Designing a minibinder against a GGDEF domain-containing protein

The target is a GGDEF domain-containing protein from Erysipelotrichaceae.

Target sequence: MYDTIKSEHIHPTFVALGDIDDFKYINDHYGHMCGDYVLVSIATIIKDILFQSVGIVRWGGEEIVLLFEDEDVMMPKAMLEQIRQKIEAFDFNFDDQHIQVTMTFGLSAVLDDVDDAIQNADEHMYQGKRSGKNQIIS

Starting binder sequence: MEGLSPEEKERRKRERRRKLKMIIEFMQILFALMRELRELLERLGESTESVVLPGLDGIIAEKITDEEFEAIRRRAIGELRRRVEEARRRLQ

Backbone model:
């Protein structure tokens, strides 16, 4: 079953690795309770945008993994852009302090080798972080 | 990776990659089963709204053990396979 499904019925998939920009600063400046509030708020924003055909996995404290099934990269990129824009625009309000939070994503197609896709998504995410943050690199 | 030796940082990176691969491959199987189930339900004239990925909310993948992951994997794939087989039978 597993090998048959993988070889005959798998449609194009895409993986995105996302990481909250400057999350250490948020924790250091506003405290860890504020960092936790930001994490919960972001998880809620993402879940409200995504439904049925997208897998969401929280890897660690500030890192999220998204898995898409689609015929090409345009839909995953559009969904990620919607997520990015909503996070940027959201009024994170903790103890009457209004905080702007952004997130950077690396996107890669999952082709023959899942390890390659993970490496590519990681490299894209680092590129986004180095080149200004608050963006999607694919 | 704050305060970790270079060797421990590298070990954590390898472990992260290993787990991400397992999760991605698991999700690819789920997507395939969900696609088949949606097609079958459409042919039966039924709603596909119930065909959703199993809830992984509140699970932090970094902390989940291989045993816990395998239990989740077995349950999720088993449930979708059961629904696919039932839908196939109903189309016969």
């Amino acid at each position: 079953m597993y090998d048959t499904i993988k070889s005959e019925h798998i449609h194009p998939t895409f993986v995105a690795l996302g990481d909250i920009d400057d999350f250490k600063y948020i924790n250091d400046h506003y405290g860890h309770m504020c960092g936790d509030y930001v994490l919960v708020s972001i998880a809620t924003i993402i879940k409200d945008i995504l439904f049925q055909s997208v897998g969401i996995v929280r890897w660690g404290g500030e890192e999220i993994v998204l898995l898409f099934e689609d015929e090409d990269v345009m839909m995953p990129k559009a969904m990620l852009e919607q997520i990015r824009q909503k996070i940027e625009a959201f009024d994170f309000n903790f103890d009457d302090q209004h905080i702007q939070v952004t997130m950077t994503f690396g996107l890669s197609a999952v082709l023959d080798d899942v390890d390659d896709a993970i490496q590519n998504a990681d490299e894209h995410m680092y590129q986004g972080k180095r080149s200004g943050k608050n963006q999607i690199i694919s | 990776m704050e305060g970790l030796s270079p060797e421990e940082k590298e070990r954590r990176k390898r472990e992260r990659r290993r787990k991400l691969k397992m999760i991605i491959e698991f999700m690819q199987i789920l997507f395939a089963l969900m696609r088949e189930l949606r097609e079958l339900l459409e042919r039966l004239g039924e709603s596909t709204e119930s065909v959703v990925l199993p809830g992984l909310d509140g699970i932090i993948a970094e902390k989940i053990t291989d045993e816990e992951f395998e239990a989740i994997r077995r349950r999720a794939i088993g449930e979708l396979r059961r629904r696919v087989e039932e839908a196939r039978r109903r189309l016969q």

All structures and effects described here are computed predictions rather than measurements, and real binding may differ.

The first variant changes binder Thr48 to Leu and Arg81 to Leu, and predicted affinity is about the same. Loop position 48 loses a faint contact with target Gln52, while Leu81, in the second helix, settles against target Met1. The starting design remains the template, the best design so far on which each variant is built.

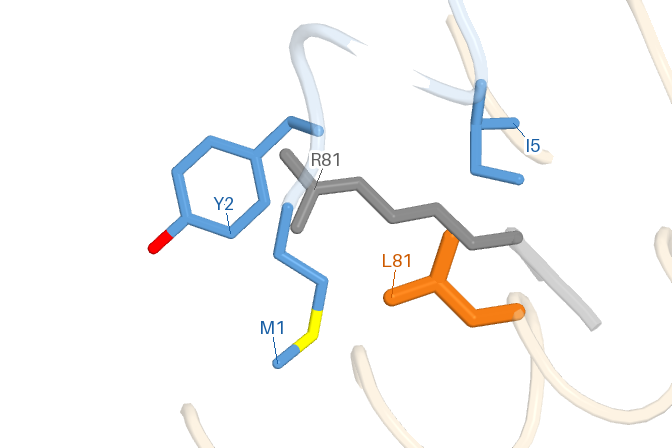
Arg81 to Leu, with the old side chain gray, the new one orange, and target Met1, Tyr2 and Ile5 blue. Each close-up shows one of several predicted models, with close polar atoms joined by dashes; a bond that most other predictions lack is treated as absent in the text.

Replacing Ile24 with Phe and Glu25 with Leu, in the binder's first helix, is predicted to diminish binding. Ile24 lies among target Val15, Leu67, Val114 and Ile118, and the ring trades Ile118 for Val110. Position 25 only grazes the target either way, so this hydrophobic patch may prefer a branched aliphatic shape.

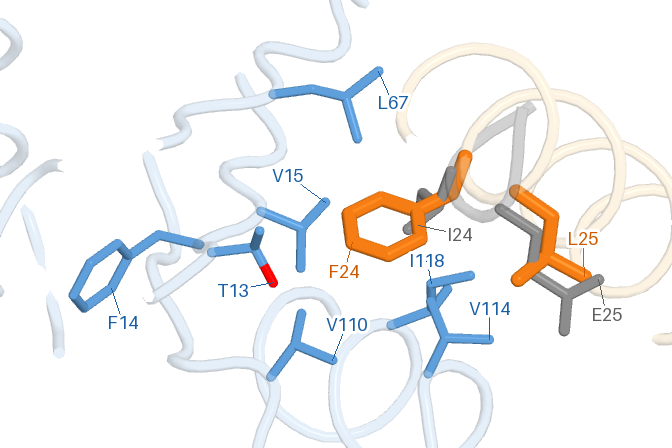
Ile24 to Phe and Glu25 to Leu, near target Val15, Leu67 and Val114.

Pairing Ile24 to Phe with Gln28 to Tyr gives a large predicted loss. Phe24 now misses target Leu67, and Tyr28 exchanges a hydrogen bond to target Thr13 for packing against Tyr2, Lys6 and Thr13. Two rings a helical turn apart may be hard to accommodate.

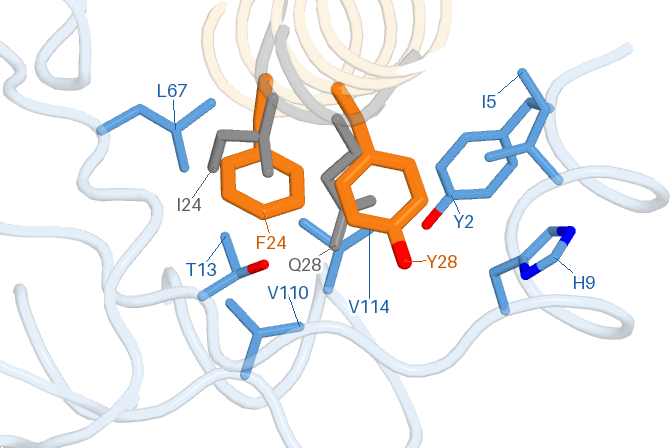
Ile24 to Phe and Gln28 to Tyr, near target Tyr2, Thr13 and Val114.

Met34 to Gln with Leu53 to Ile leaves the modelled interaction essentially unchanged. Position 34 still only brushes target Gln52, and loop residue 53 loosens its contact with target Val54, which binder Phe31 picks up. Neither replacement is kept.

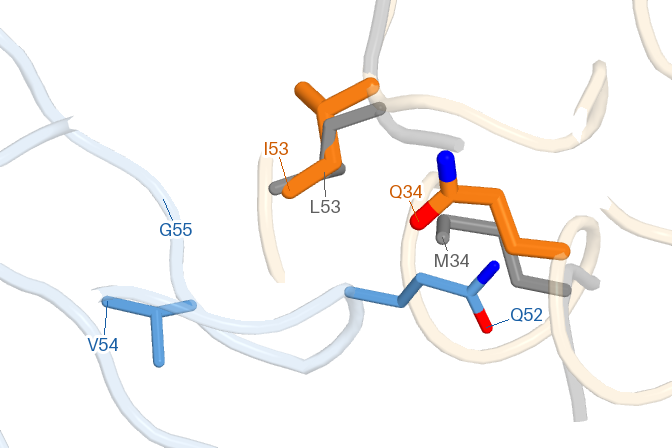
Leu53 to Ile and Met34 to Gln, near target Gln52, Val54 and Gly55.

With Leu20 to Tyr and Arg81 to Tyr, predicted affinity is lower. Tyr20 retains leucine's contacts with target Trp59 and Ile118, adds Leu17 and Val65, and hydrogen-bonds to Glu63. Tyr81 meets target Met1 and Ile5. These added contacts do not explain the loss, though burying a hydroxyl can be costly.

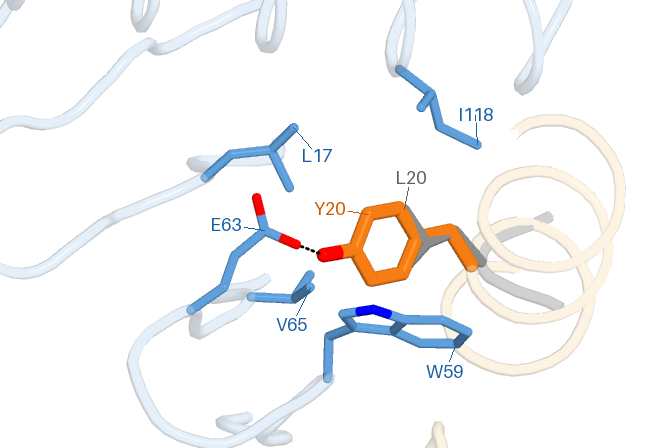
Leu20 to Tyr, near target Trp59, Glu63 and Ile118.

Arg16 to Gly and Leu53 to Val make the modelled interaction weaker. Arg16, in the first helix, lies against target Trp59 and forms salt bridges with Glu63 and Asp122. Glycine removes that charge pairing and tends to destabilize helices, which plausibly outweighs a new backbone hydrogen bond from Val53 to target Gln52.

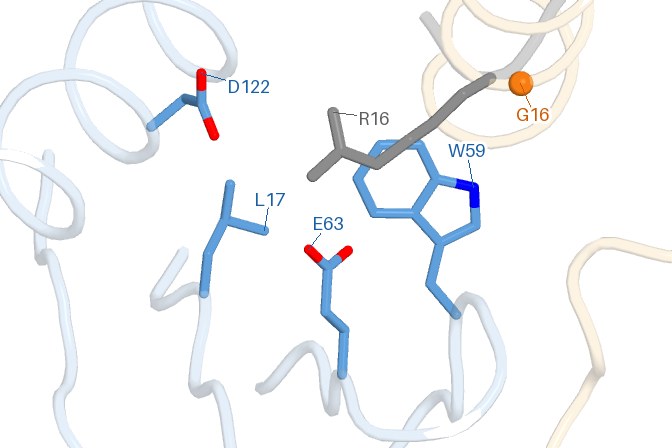
Arg16 to Gly, near target Trp59, Glu63 and Asp122.

Arg12 to Tyr and Leu53 to Met are predicted to boost binding. Arg12 has no lasting partner, whereas Tyr12 hydrogen-bonds to target Trp59 from the first helix. Flexible Met53 trades contact with target Val54 for Gly55 and makes a backbone hydrogen bond with Gln52. Either replacement could be responsible, and this variant becomes the template.

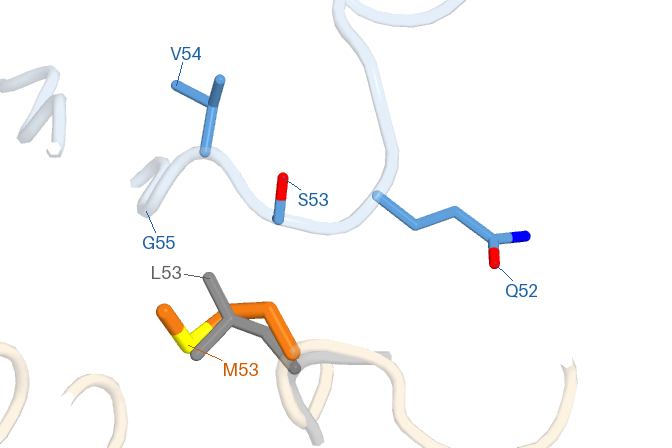
Leu53 to Met, near target Gln52, Val54 and Gly55.

On the new template, Asp57 to Gln and Ile60 to Gln leave predicted affinity level. The binder's loop loses its salt bridge to target Lys47, while Gln60 sits more closely against target Arg58 and Gly60. These effects may be small or may cancel, and the template stands.

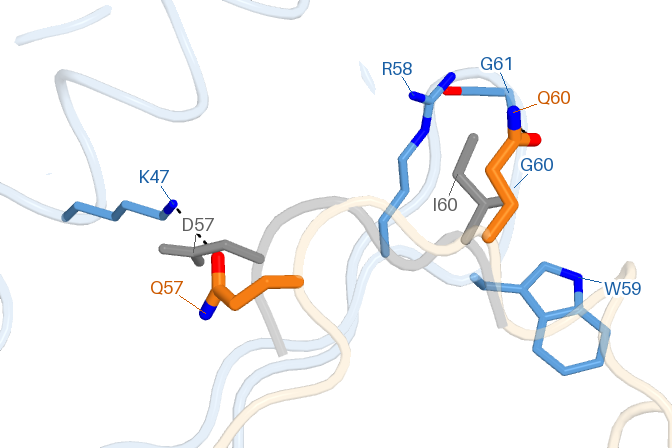
Ile60 to Gln and Asp57 to Gln, near target Lys47, Arg58 and Gly60.

Ile23 to Trp with Arg35 to Tyr brings neither a predicted gain nor a loss. Trp23 covers target Val57 as isoleucine does. Tyr35 stays against target His11 but gives up the hydrogen bond to it and the salt bridge to Glu69. The first helix seems to tolerate this pair of rings, but they are not kept.

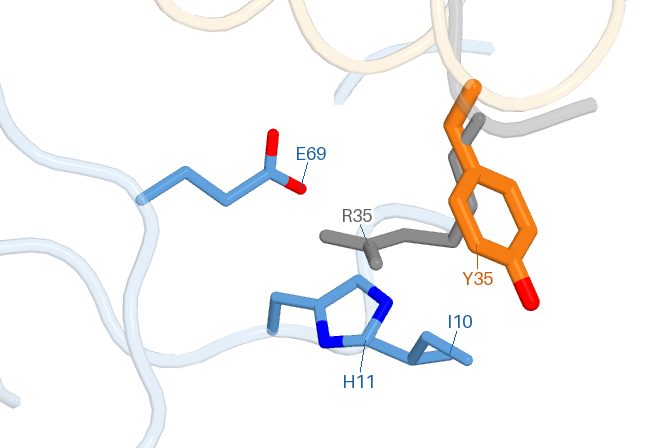
Arg35 to Tyr, near target Ile10, His11 and Glu69.

After Ala32 to Leu and Glu36 to Arg, modelled binding is much the same. Ala32 only skims target Ile5, and neither new side chain finds a steady partner, suggesting that both lie outside the main interface. The template is unchanged.

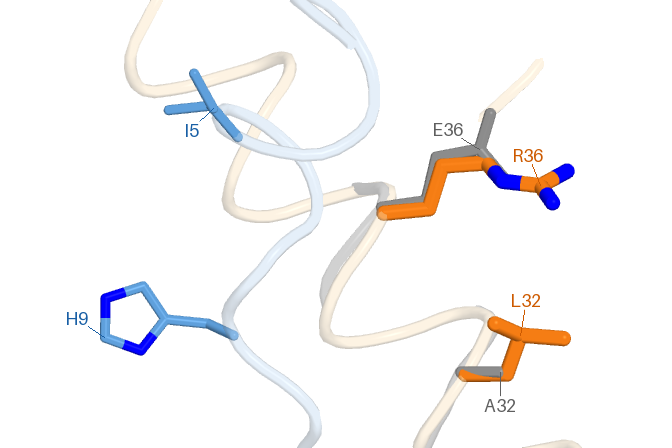
Glu36 to Arg and Ala32 to Leu, with target Ile5 and His9.

The variant with Lys19 to Trp and Gln28 to Tyr has much lower predicted affinity. Trp19 keeps lysine's contact with target Trp59, but binder Tyr12 and Leu20 lose theirs. Tyr28 again touches target Thr13 without a hydrogen bond. Added bulk at either site may unsettle the helix.

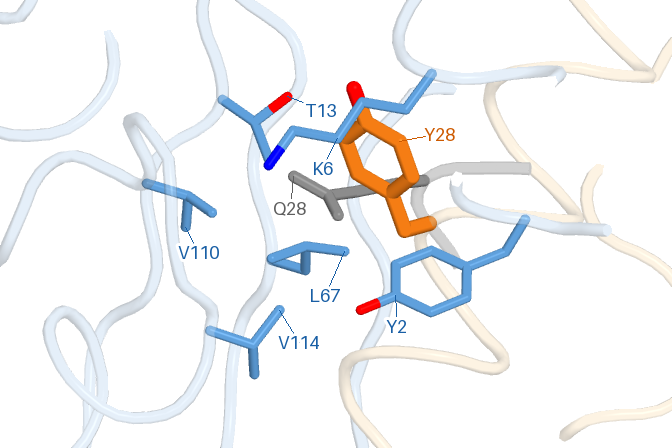
Gln28 to Tyr, near target Tyr2, Lys6 and Thr13.

Glu15 to Asp and Asp57 to Glu make no appreciable difference to predicted binding. The shorter Asp15 loses a glancing contact with target Trp59, and Glu57 no longer forms the salt bridge to target Lys47. That bridge again looks dispensable, and neither replacement is adopted.

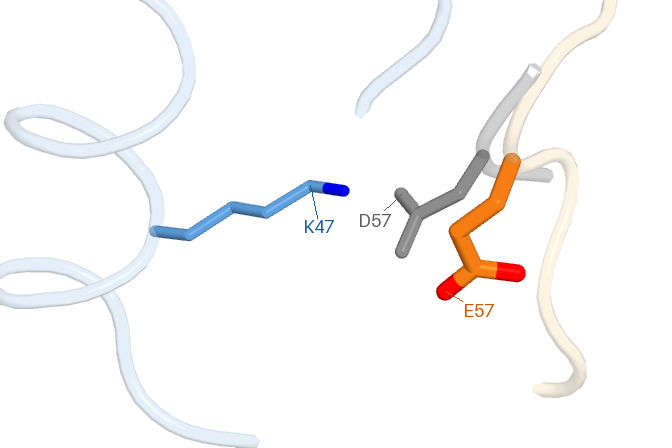
Asp57 to Glu, near target Lys47.

With Arg16 to Ala and Gln28 to Arg, the modelled interaction gets far weaker. Alanine still touches target Trp59 but cannot pair with Glu63 or Asp122. The long Arg28 leaves target Thr13 for Val110, and binder Tyr12 and Ala61 lose their hydrogen bonds to Trp59. Both replacements may contribute.

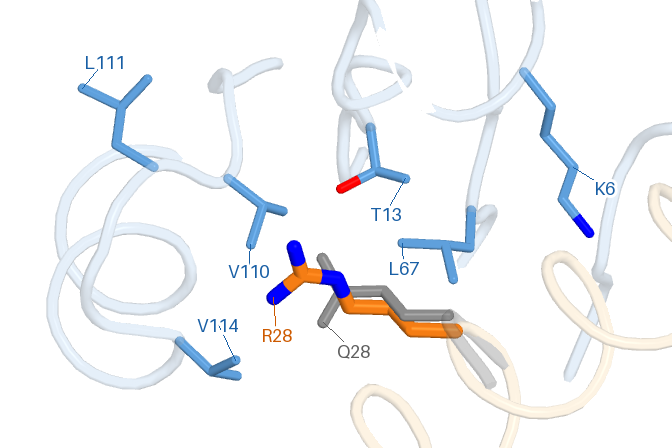
Gln28 to Arg, near target Thr13, Val110 and Val114.

Arg16 to Tyr and Arg17 to Ala produce a predicted loss. Tyr16 preserves contact with target Trp59 but not the salt bridges. Ala17 gives up arginine's salt bridge to target Asp115 and its hydrogen bonds to that residue's backbone and to Gln119. This acidic part of the target appears to favor positive partners.

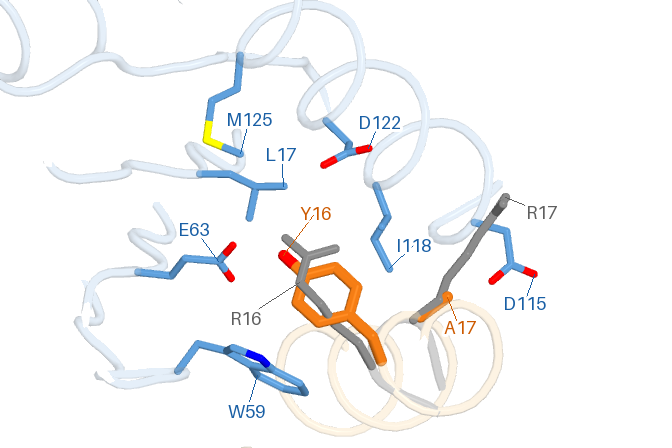
Arg16 to Tyr and Arg17 to Ala, near target Trp59, Glu63, Asp115 and Asp122.

Glu2 to Asp with Met34 to Trp is predicted to diminish binding. Near the binder's amino terminus, the shorter acid loses a salt bridge to target Lys24. Trp34 newly reaches target Gln52 and Ser53, but binder Met27 and Phe31 lose contact with target Val57 and Phe68, respectively, perhaps displaced by its bulk.

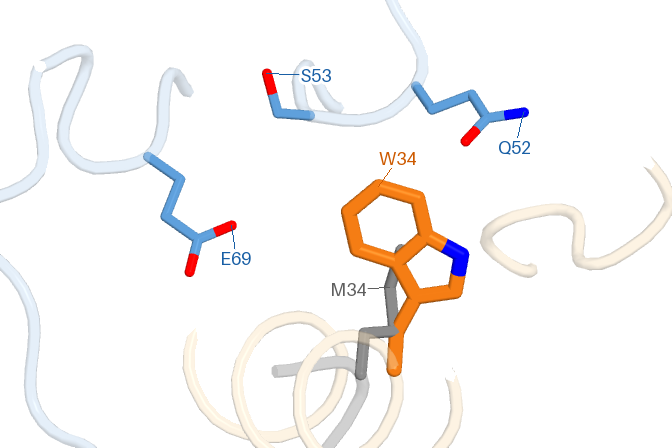
Met34 to Trp, near target Gln52, Ser53 and Glu69.

For Tyr12 to Asn and Ile60 to Leu, predicted affinity is lower. Asn12 loses the hydrogen bond to target Trp59, probably because it is too short to reach. Leu60 fits more closely against target Arg58 and Gly60, so position 12 is the likelier cause, though it is not tested alone.

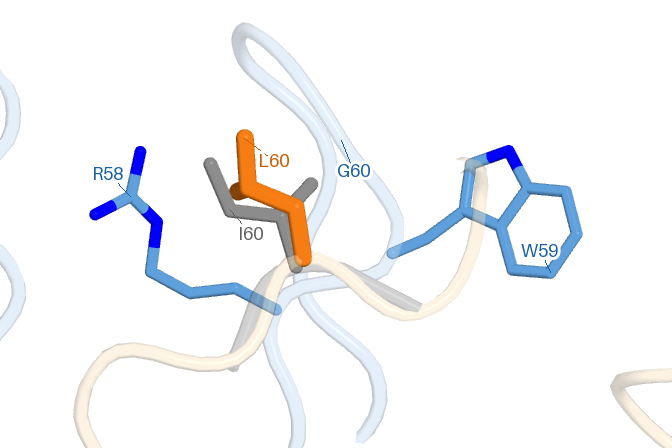
Ile60 to Leu, near target Arg58, Trp59 and Gly60.

Lys21 to Asn and Asp57 to Glu hold the modelled interaction steady. Asn21 substitutes hydrogen bonds for lysine's salt bridge to target Asp115, apparently a fair exchange, and Glu57 this time keeps the bridge to target Lys47. The template stays.

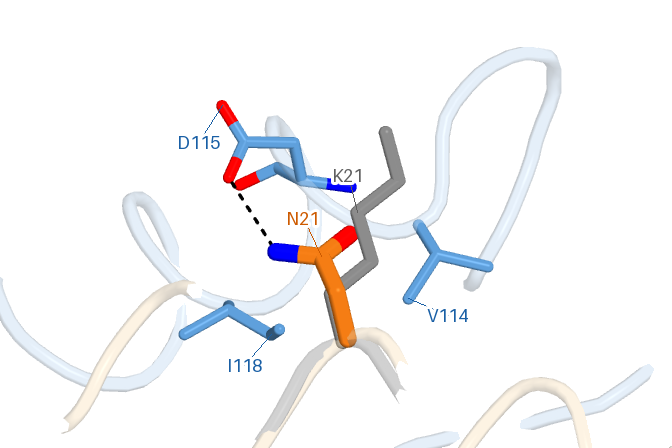
Lys21 to Asn, near target Val114, Asp115 and Ile118.

Met27 to Tyr and Ile29 to Glu produce a predicted gain. Tyr27 rests on target Gly55, Val57 and Leu67, as methionine does, but no longer on Ile56. A flat ring may suit the strand surface that glycine leaves open. Position 29 has no steady contact before or after, and binder Gln28 now touches target Thr13 without its hydrogen bond. The contacts do not clearly explain the gain, and both replacements enter the template.

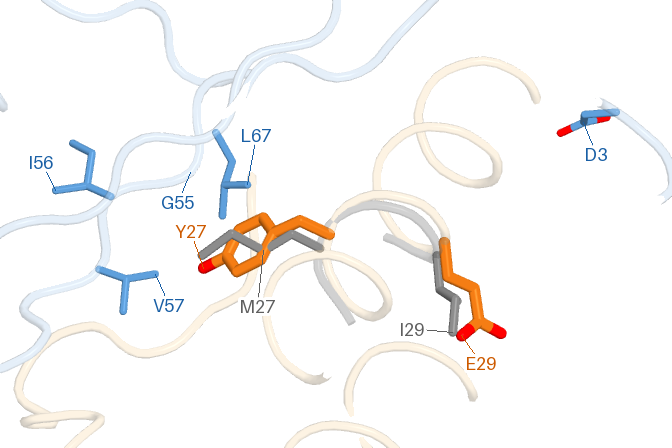
Met27 to Tyr and Ile29 to Glu, with target Gly55, Val57 and Leu67.

Tyr12 to Phe and Tyr27 to Gln weaken the modelled interaction. Lacking the hydroxyl, Phe12 loses the hydrogen bond to target Trp59. Gln27 keeps target Leu67 but uncovers Gly55 and Val57. Either loss could matter, and both tyrosines stay.

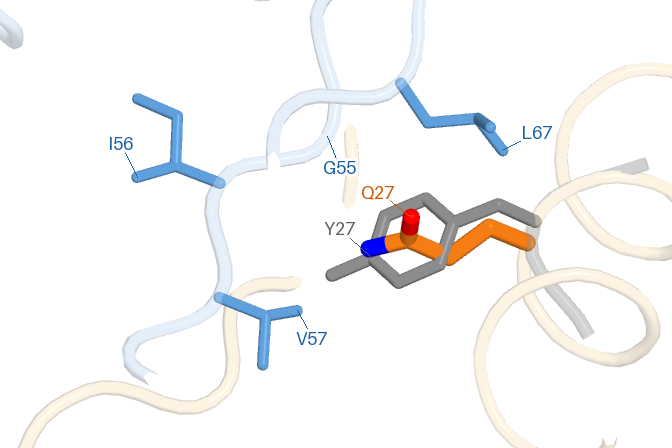
Tyr27 to Gln, near target Gly55, Val57 and Leu67.

The best design overall carries Arg12 to Tyr, Met27 to Tyr, Ile29 to Glu and Leu53 to Met. Its interface is modelled with confidence, and its predicted affinity is far higher than that of the starting binder.

Final binder sequence: MEGLSPEEKERYKRERRRKLKMIIEFYQELFALMRELRELLERLGESTESVVMPGLDGIIAEKITDEEFEAIRRRAIGELRRRVEEARRRLQ

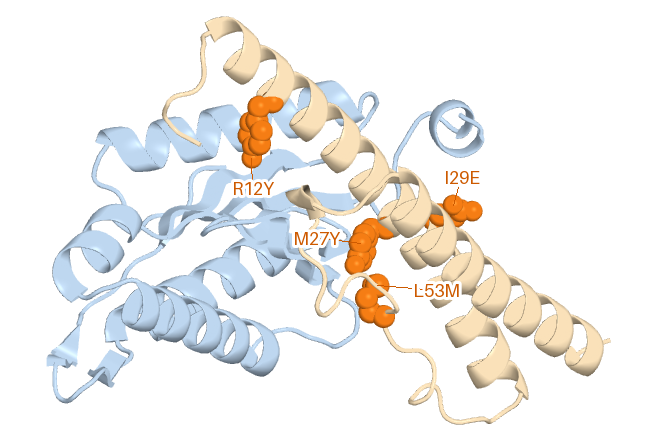
The final complex, with the target pale blue, the binder pale orange and the replaced side chains as orange spheres.

Against this target, the predictions favor a helix with a largely hydrophobic face. Binder Leu20, Ile23, Ile24, Tyr27 and Phe31 cover a surface that includes target Val15, Val57, Trp59, Leu67 and Ile118, with aliphatic side chains preferred at 20 and 24. At one end, the favored residues are Arg16, pairing with target Glu63 and Asp122, and Tyr12, hydrogen-bonding to Trp59. Binder position 21 can meet target Asp115 with a charge or with hydrogen bonds. In the binder's loop, Met53 lies against target Ser53 and Val54, while Ala61 and Glu62 make backbone hydrogen bonds to the target strand carrying Arg58 and Trp59.

The predictions argue against removing Arg16 or Tyr12, placing rings at 20 or 24, and especially enlarging Gln28 to Tyr or Arg, which accompanies every large loss. Fit probably matters more at 28 than the hydrogen bond, which the best design lacks. Since all replacements come in pairs, these preferences for single positions remain inferences.